The target is a protein from Bacillota that contains a tyrosine-specific protein phosphatase domain. Its binding site combines helical surface with an adjoining loop, offering hydrophobic side chains, exposed backbone groups and a few charges.

Target sequence: MNVKIYSKKAIEELLNKADRLENTAVISFYDPPNVGSGRAKPVDYKGKTDMLFQVAVNDIDIEVLSEYGFTFESFFTEAEELAEFIKEAHSKNMDIICQCEYGQSRSAACAAAILEFYEKNGISIFADYRYYPNQVIFNKIYDALIK

The starting design is a 76-residue minibinder: MPRLPGETRIERRERILHALRDELEDYFENGEEPDFEEYMDAYAEEALDPDDPDDREFKRRLYQMGEVYYDRFRRQ

Backbone model:
Amino acid sequence: MNVKIYSKKAIEELLNKADRLENTAVISFYDPPNVGSGRAKPVDYKGKTDMLFQVAVNDIDIEVLSEYGFTFESFFTEAEELAEFIKEAHSKNMDIICQCEYGQSRSAACAAAILEFYEKNGISIFADYRYYPNQVIFNKIYDALIK
Amino acid sequence: MPRLPGETRIERRERILHALRDELEDYFENGEEPDFEEYMDAYAEEALDPDDPDDREFKRRLYQMGEVYYDRFRRQ
């Protein structure tokens, strides 16, 4: 299983050049409509992927959760469904693309959780300064995977 | 832990994280769970250079992975 991280710009460029992402599950994070860049539309994957999990979640972390009205428990509860999606993709021997707006935080956290769970190699993402993995999202996904 | 000859900054950070994992795994396999804050503070002090601007960000990531390793090895 190969896990890759894309920004919105990078994945849209890839989708413009390709008819379809073969044997690939896509995990796509976008901003909720009422917060931040809520006017930006999520990437349109129609007809392009075999499996898609697309979710609206703020790119906020542990320090500011309460300021946004969240607890650790209440934030990103979709992580449970996402873990099931990841396990299904793995059981089908699919590649996984993790995508978010900038390809640096939410998607990197997701990729790191997947690599740590299946390959004990979340290290490769955390050691790479191109990425700034969101710590809460990483923990939520990893906790869901190990259940 | 300074860079080795021919080692990139990413490879150095990977080496430090791998060493952390291996050392913690050994402690837990021997039934010895070190205190998280005490152990991680000592590891960071030994492994990281406080004068290297890259190591300040890496310290945060090191602690994050430390939490993962403690949680994993406690369940084993």

The binder's first helix lies against the target's Ile123, Ala127 and Tyr129, while its third runs past Tyr129, Phe126, Phe138 and Glu116. All structures and binding outcomes here are computed, and none has been measured. Each variant is compared with the parent sequence, meaning the best design so far, and mutations always refer to the binder.

Does the binder bind worse with E14A and D54N? No, it is predicted to bind about as well. Glu14 rests on the target's Ile123, which the small alanine only grazes. Asn54 loses the backbone hydrogen bond that Asp54 makes to the target's Tyr129. Neither original contact appears essential, and the parent sequence stays.

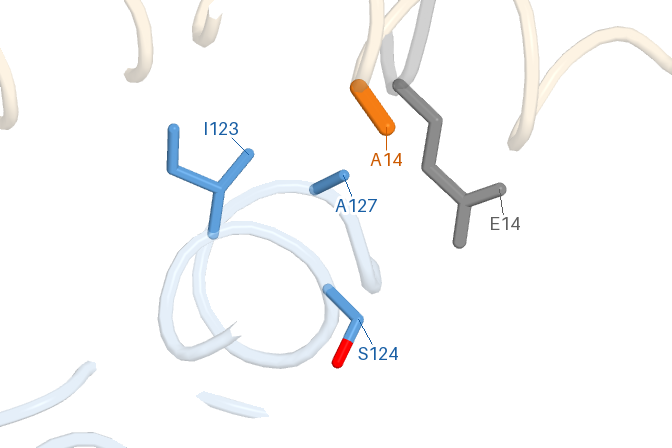
E14A is shown near Ile123, Ser124 and Ala127, with the old side chain gray, the new one orange and target residues blue. In every panel, a dashed line is a polar contact in that particular model; some don't hold up in repeat predictions, and the text doesn't count them.

How would R13Y and R72I change the interaction? They would likely leave it much the same. Arg13 hydrogen-bonds to the target's Ala127 backbone and leans on Tyr129, whereas the tyrosine finds no stable contact. Ile72 trades a salt bridge with the target's Glu116 for packing against Glu116 and Tyr142, which may offset some of the loss. Neither is kept.

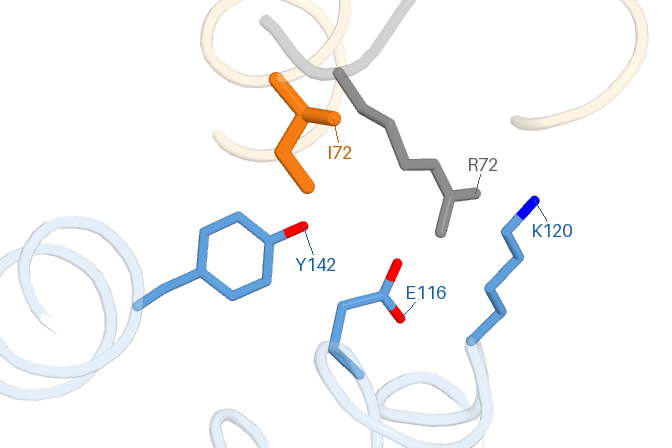
R72I is shown with the target's Glu116, Lys120 and Tyr142.

Before D55R and R61M go on an order sheet, do they hurt binding? No, they are essentially neutral in the prediction. Position 55 makes no lasting contact either way. Arg61 hydrogen-bonds to the target backbone at Phe126, Asp128 and Tyr131, while methionine simply lies against Phe126. Hydrophobic contact may compensate for those bonds, but the parent sequence stands.

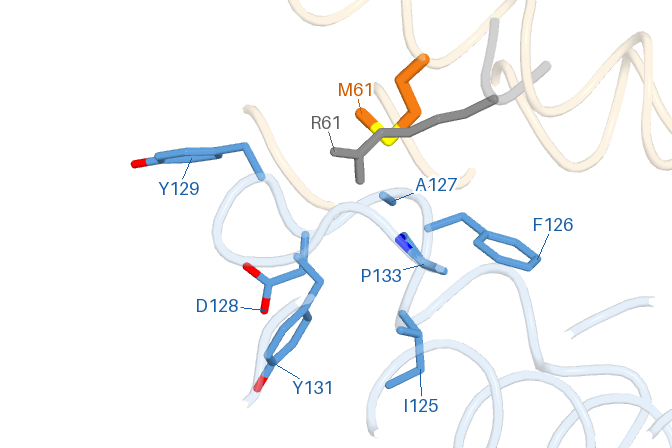
R61M is shown beside the target's Phe126, Asp128, Tyr129 and Tyr131.

Do E14L and E57Y improve recognition of the target? No, predicted recognition worsens, and they are dropped. In the parent sequence, Glu14 touches the target's Ile123 and Glu57 its Tyr129. Greasier side chains might seem to suit those neighbours, but the variant cannot be placed reliably on the target, so contacts offer no explanation.

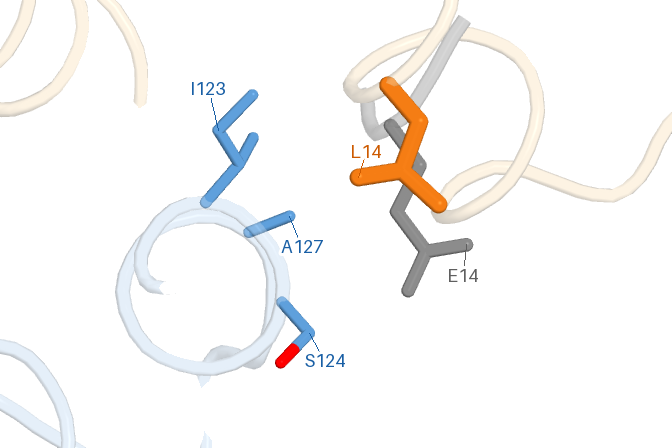
E14L is shown with the target's Ile123, Ser124 and Ala127.

Were the binder to carry R13L and F58I, how would it fare? Likely on par with the parent sequence, which remains in place. Leu13 still covers the target's Ala127 and Tyr129 but cannot make arginine's hydrogen bond. Ile58 loses its backbone bond to Tyr129, while the binder's Arg9 moves against that ring, perhaps making up the difference.

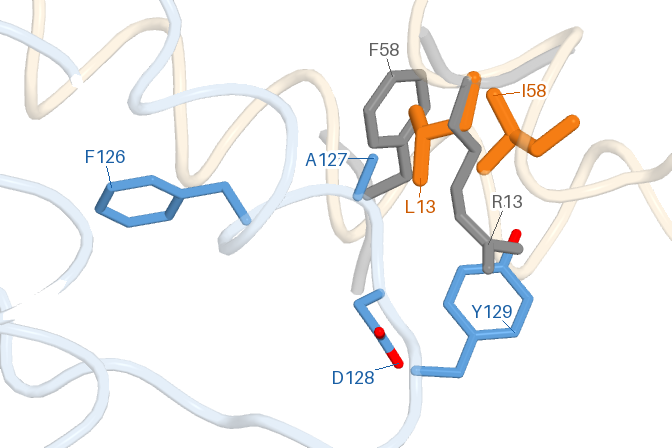
R13L and F58I are shown near the target's Ala127 and Tyr129.

Are F58I and R61M together favourable or unfavourable? Neither; the computed effect looks neutral, so they are left behind. Ile58 loses hold of the target's Tyr129, and Met61 replaces arginine's hydrogen bonds with packing on Ala127 and Tyr129. The binder's Gln64 gains a bond to the target's Pro133 backbone. Again, Arg61 seems replaceable.

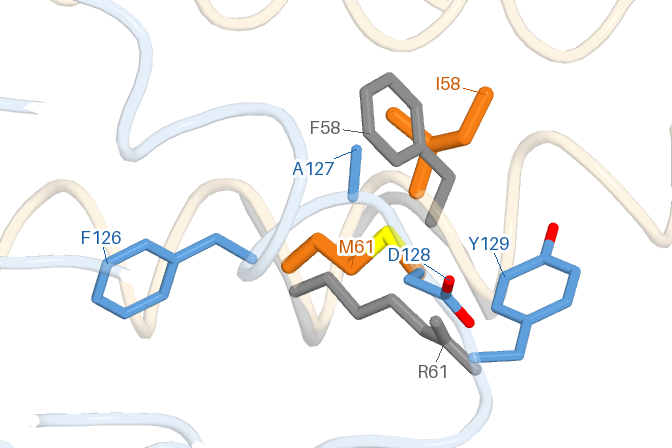
R61M and F58I are shown near the target's Phe126, Ala127 and Tyr129, with the old binder laid onto the new pose.

Is the binder weaker with E14K and R61N? No, it is predicted to bind far better. Lys14 lies on the target's Ile123, as glutamate did. Asn61, much shorter than arginine, both packs against the target's Phe126 and hydrogen-bonds to its backbone.

The binder also shifts: its Arg9 and Ile10 reach the target's Tyr129, and its Arg60 forms a salt bridge with the target's Asp61, while its Arg13 loses the bond to Ala127. A compact amide may permit this new seating, though the credit cannot be divided between the mutations. This variant becomes the parent sequence.

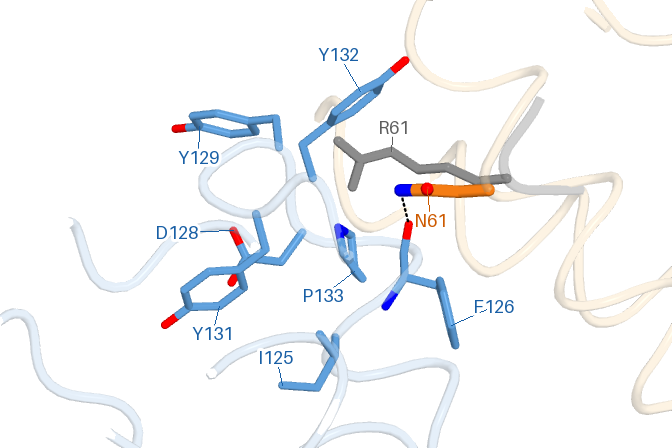
R61N is shown with the target's Phe126, Asp128, Tyr129 and Tyr131.

What would M65Y and V68I do to the interaction? They would be expected to weaken it. Tyr65 adds the target's Ile123 to methionine's contact with Phe126. Ile68 keeps valine's contact with Phe138 and exchanges Glu116 for Phe126 and Gln135. However, the binder moves, and its Arg60 loses the salt bridge to the target's Asp61. The combined bulk may push it out of position, and the variant is set aside.

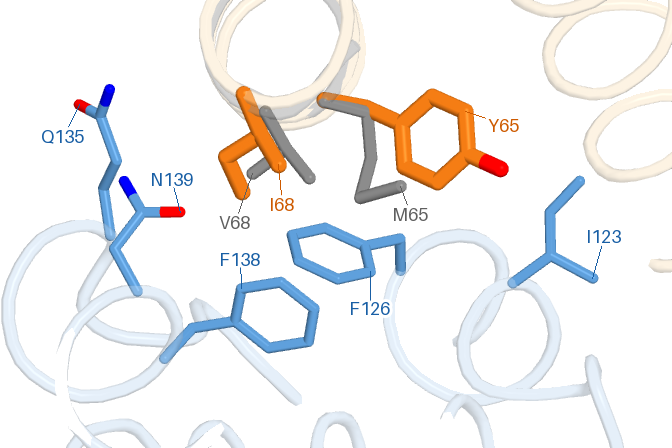
V68I and M65Y are shown near the target's Ile123, Phe126 and Phe138, with the old binder laid onto the new pose.

Would ordering R13K with R72Q cost any binding? Yes, predicted binding suffers badly, and neither is adopted. In the parent sequence, Arg13 lies across the target's Ala127 and Tyr129, and Arg72 pairs with Glu116. Lysine keeps the charge without arginine's flat end, and glutamine cannot form a salt bridge. With no dependable model of the complex, the cause remains open.

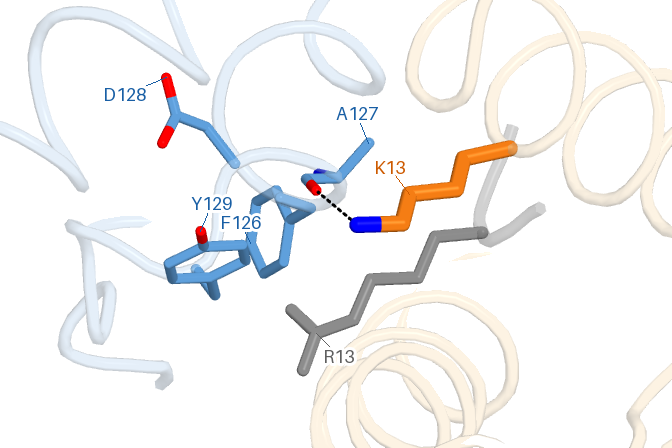
R13K is shown beside the target's Ala127, Asp128 and Tyr129.

Do Q64V and V68I confer better recognition? Yes, predicted recognition improves greatly, and both enter the parent sequence. Gln64 touches the target's Phe126 and Phe138 and hydrogen-bonds to Asn139; valine gives up that bond and sits against Phe126 and Gln135. Ile68 spans both phenylalanines. The binder's Leu17 also reaches Phe126, and its Glu57 bonds to the target's Tyr132.

Branched hydrophobic side chains plausibly suit this aromatic patch. Since V68I also appears in the weaker variant with M65Y, its value may depend on its neighbours.

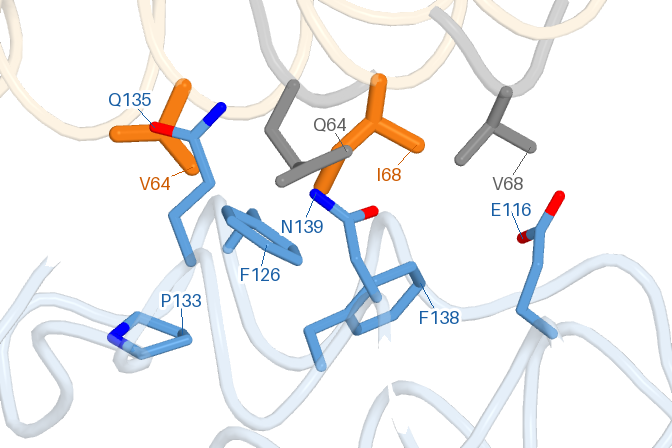
Q64V and V68I are shown with the target's Phe126, Gln135, Phe138 and Asn139.

How would a binder with K14L and Y69I compare? Likely worse, so the parent sequence holds. Lys14 lies along the target's Ile123 and Ser124, whereas leucine touches Ile123 and Ala127. Ile69 loses the contact that the longer tyrosine makes with Ile123, and the binder's Glu67 no longer bonds to the target's Gln135. Lost reach at position 69 may matter, although both variants with Leu14 fare worse.

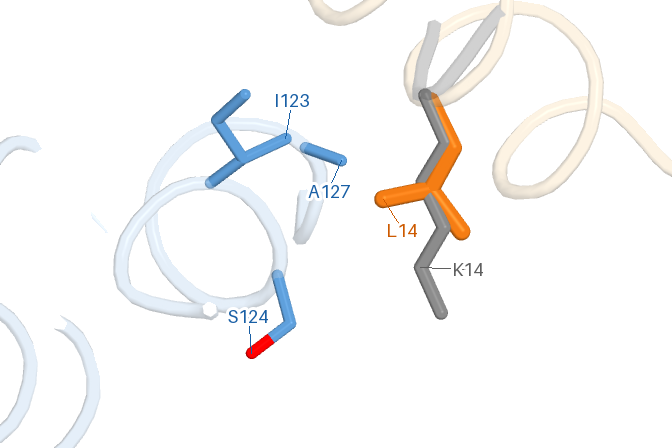
K14L is shown near the target's Ile123, Ser124 and Ala127.

Is the pairing of R13Q and L17F favourable for binding? It is predicted to be strongly unfavourable, and is discarded. In the current parent sequence, Arg13 again bonds to the target's Ala127 backbone, and Leu17 nestles among Ile123, Phe126 and Ala127. A phenyl ring could crowd that space, and glutamine has less reach than arginine, but no trustworthy pose emerges to test either idea.

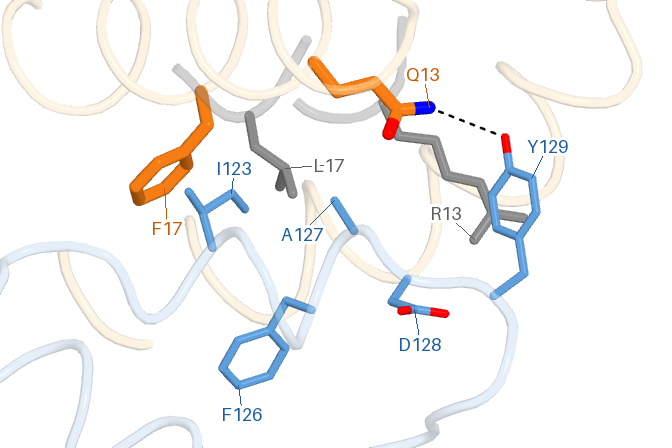
R13Q and L17F are shown with the target's Ile123, Phe126, Ala127 and Tyr129.

Do I10F and N61D make a poorer binder than the parent sequence? Yes, far poorer by prediction, and they are not retained. Ile10 rests on the target's Tyr129, and Asn61 now bonds to the backbone of both Phe126 and Tyr131. Aspartate matches asparagine in size but cannot donate a hydrogen bond and would put a charge near backbone carbonyls. This is only a possible cause, as the variant's placement is uncertain and Phe10 adds bulk too.

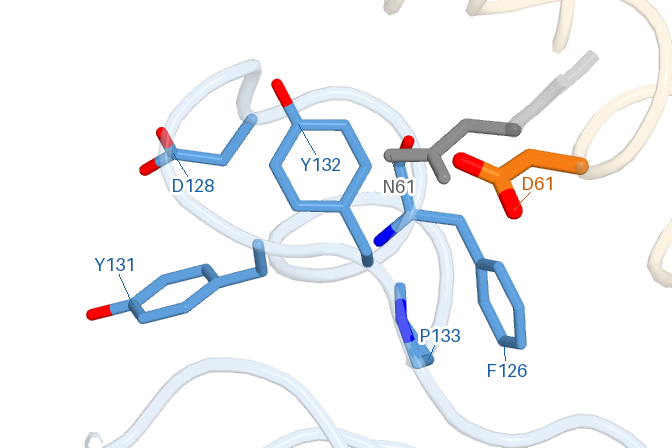
N61D is shown beside the target's Phe126, Asp128 and Tyr131.

How would the interaction respond to R13N and R72Y? It likely would change little, leaving the parent sequence as it is. Asn13 gives up the target's Tyr129 but preserves the hydrogen bond to the Ala127 backbone. Tyr72 loses the salt bridge to the target's Glu116 and only brushes Tyr142. New contacts from the binder's Ile10, Lys14 and Arg21 may compensate, and the salt bridge again looks dispensable.

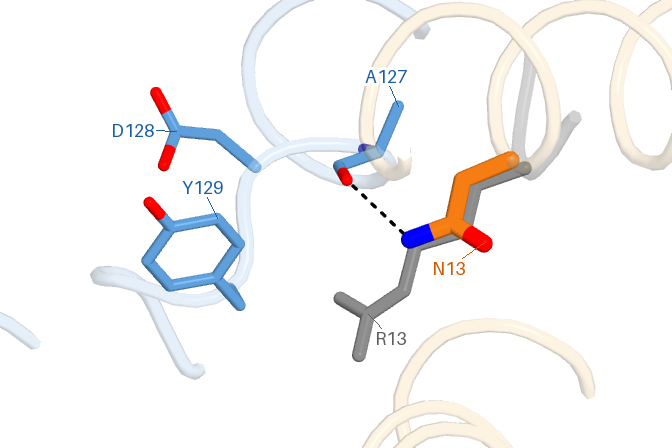
R13N is shown with the target's Ala127, Asp128 and Tyr129.

If R9L and R13L are ordered together, does binding suffer? Yes, the predicted loss is large, and both are rejected. Leu9 touches the target's Tyr129 as arginine does. Leu13 keeps contact with Ala127 but loses both the backbone bond and Tyr129. R13L is tolerated alongside F58I in the starting design, so either this interface relies more on the bond or losing Arg9 as well is costly.

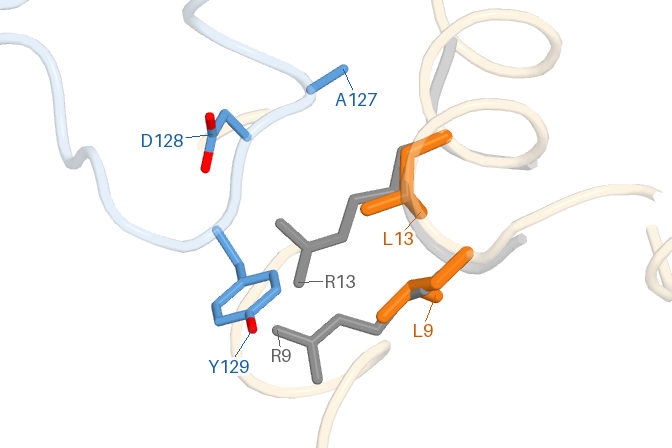
R13L and R9L are shown near the target's Ala127, Asp128 and Tyr129.

Is recognition any better with R21M and N61Q? No, it is predicted to be much worse, and the parent sequence is unchanged. Arg21 only skims the target's Lys120 and Ile123, and methionine makes no steady contact. Gln61 still lies on the target's Phe126 but loses asparagine's backbone bonds, while the binder's Leu17 comes away from Phe126 and Ala127. The extra methylene may misplace the amide, though a role for R21M cannot be excluded.

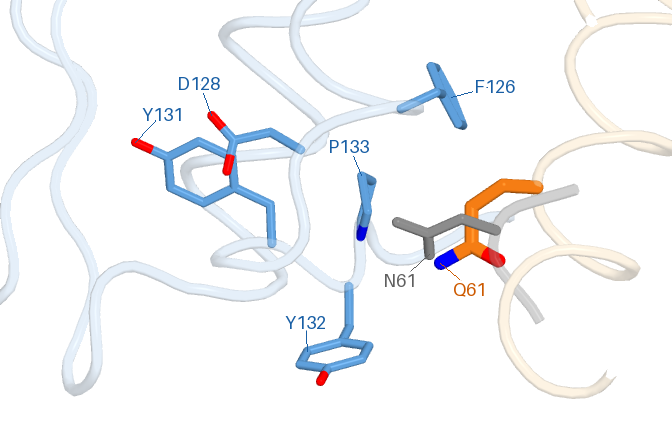
N61Q is shown with the target's Phe126, Tyr131 and Pro133.

The best design overall carries E14K, R61N, Q64V and V68I. It is predicted to bind far better than the starting design, with a confidently modelled interface.

Final sequence: MPRLPGETRIERRKRILHALRDELEDYFENGEEPDFEEYMDAYAEEALDPDDPDDREFKRNLYVMGEIYYDRFRRQ

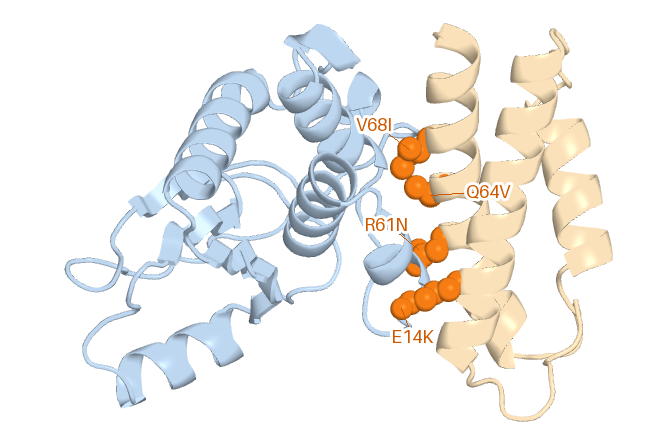
The whole final complex is shown with the target pale blue, the binder pale orange and the side chains that differ from the start as orange spheres.

What does this target want from a binder? The predictions favour hydrophobic cover for its Phe126, Phe138 and Ile123, supplied by the binder's Leu17, Val64, Met65, Ile68 and Tyr69, with Lys14 lying along Ile123. Beside that patch, they favour side chains that bond to exposed target backbone: a short, neutral asparagine at binder position 61, and arginine or asparagine at 13. The binder's Arg9 and Ile10 cover the target's Tyr129, while its Glu57, Arg60 and Glu67 add polar links to the target's Tyr132, Asp61 and Gln135. Position 72 seems more permissive.

The predictions discourage aspartate or glutamine at binder position 61, leucine at 14, aromatic rings at 10, 17 or 65, and replacing both Arg9 and Arg13 with leucine. Because every mutation comes paired with another, these preferences are inferences from combinations.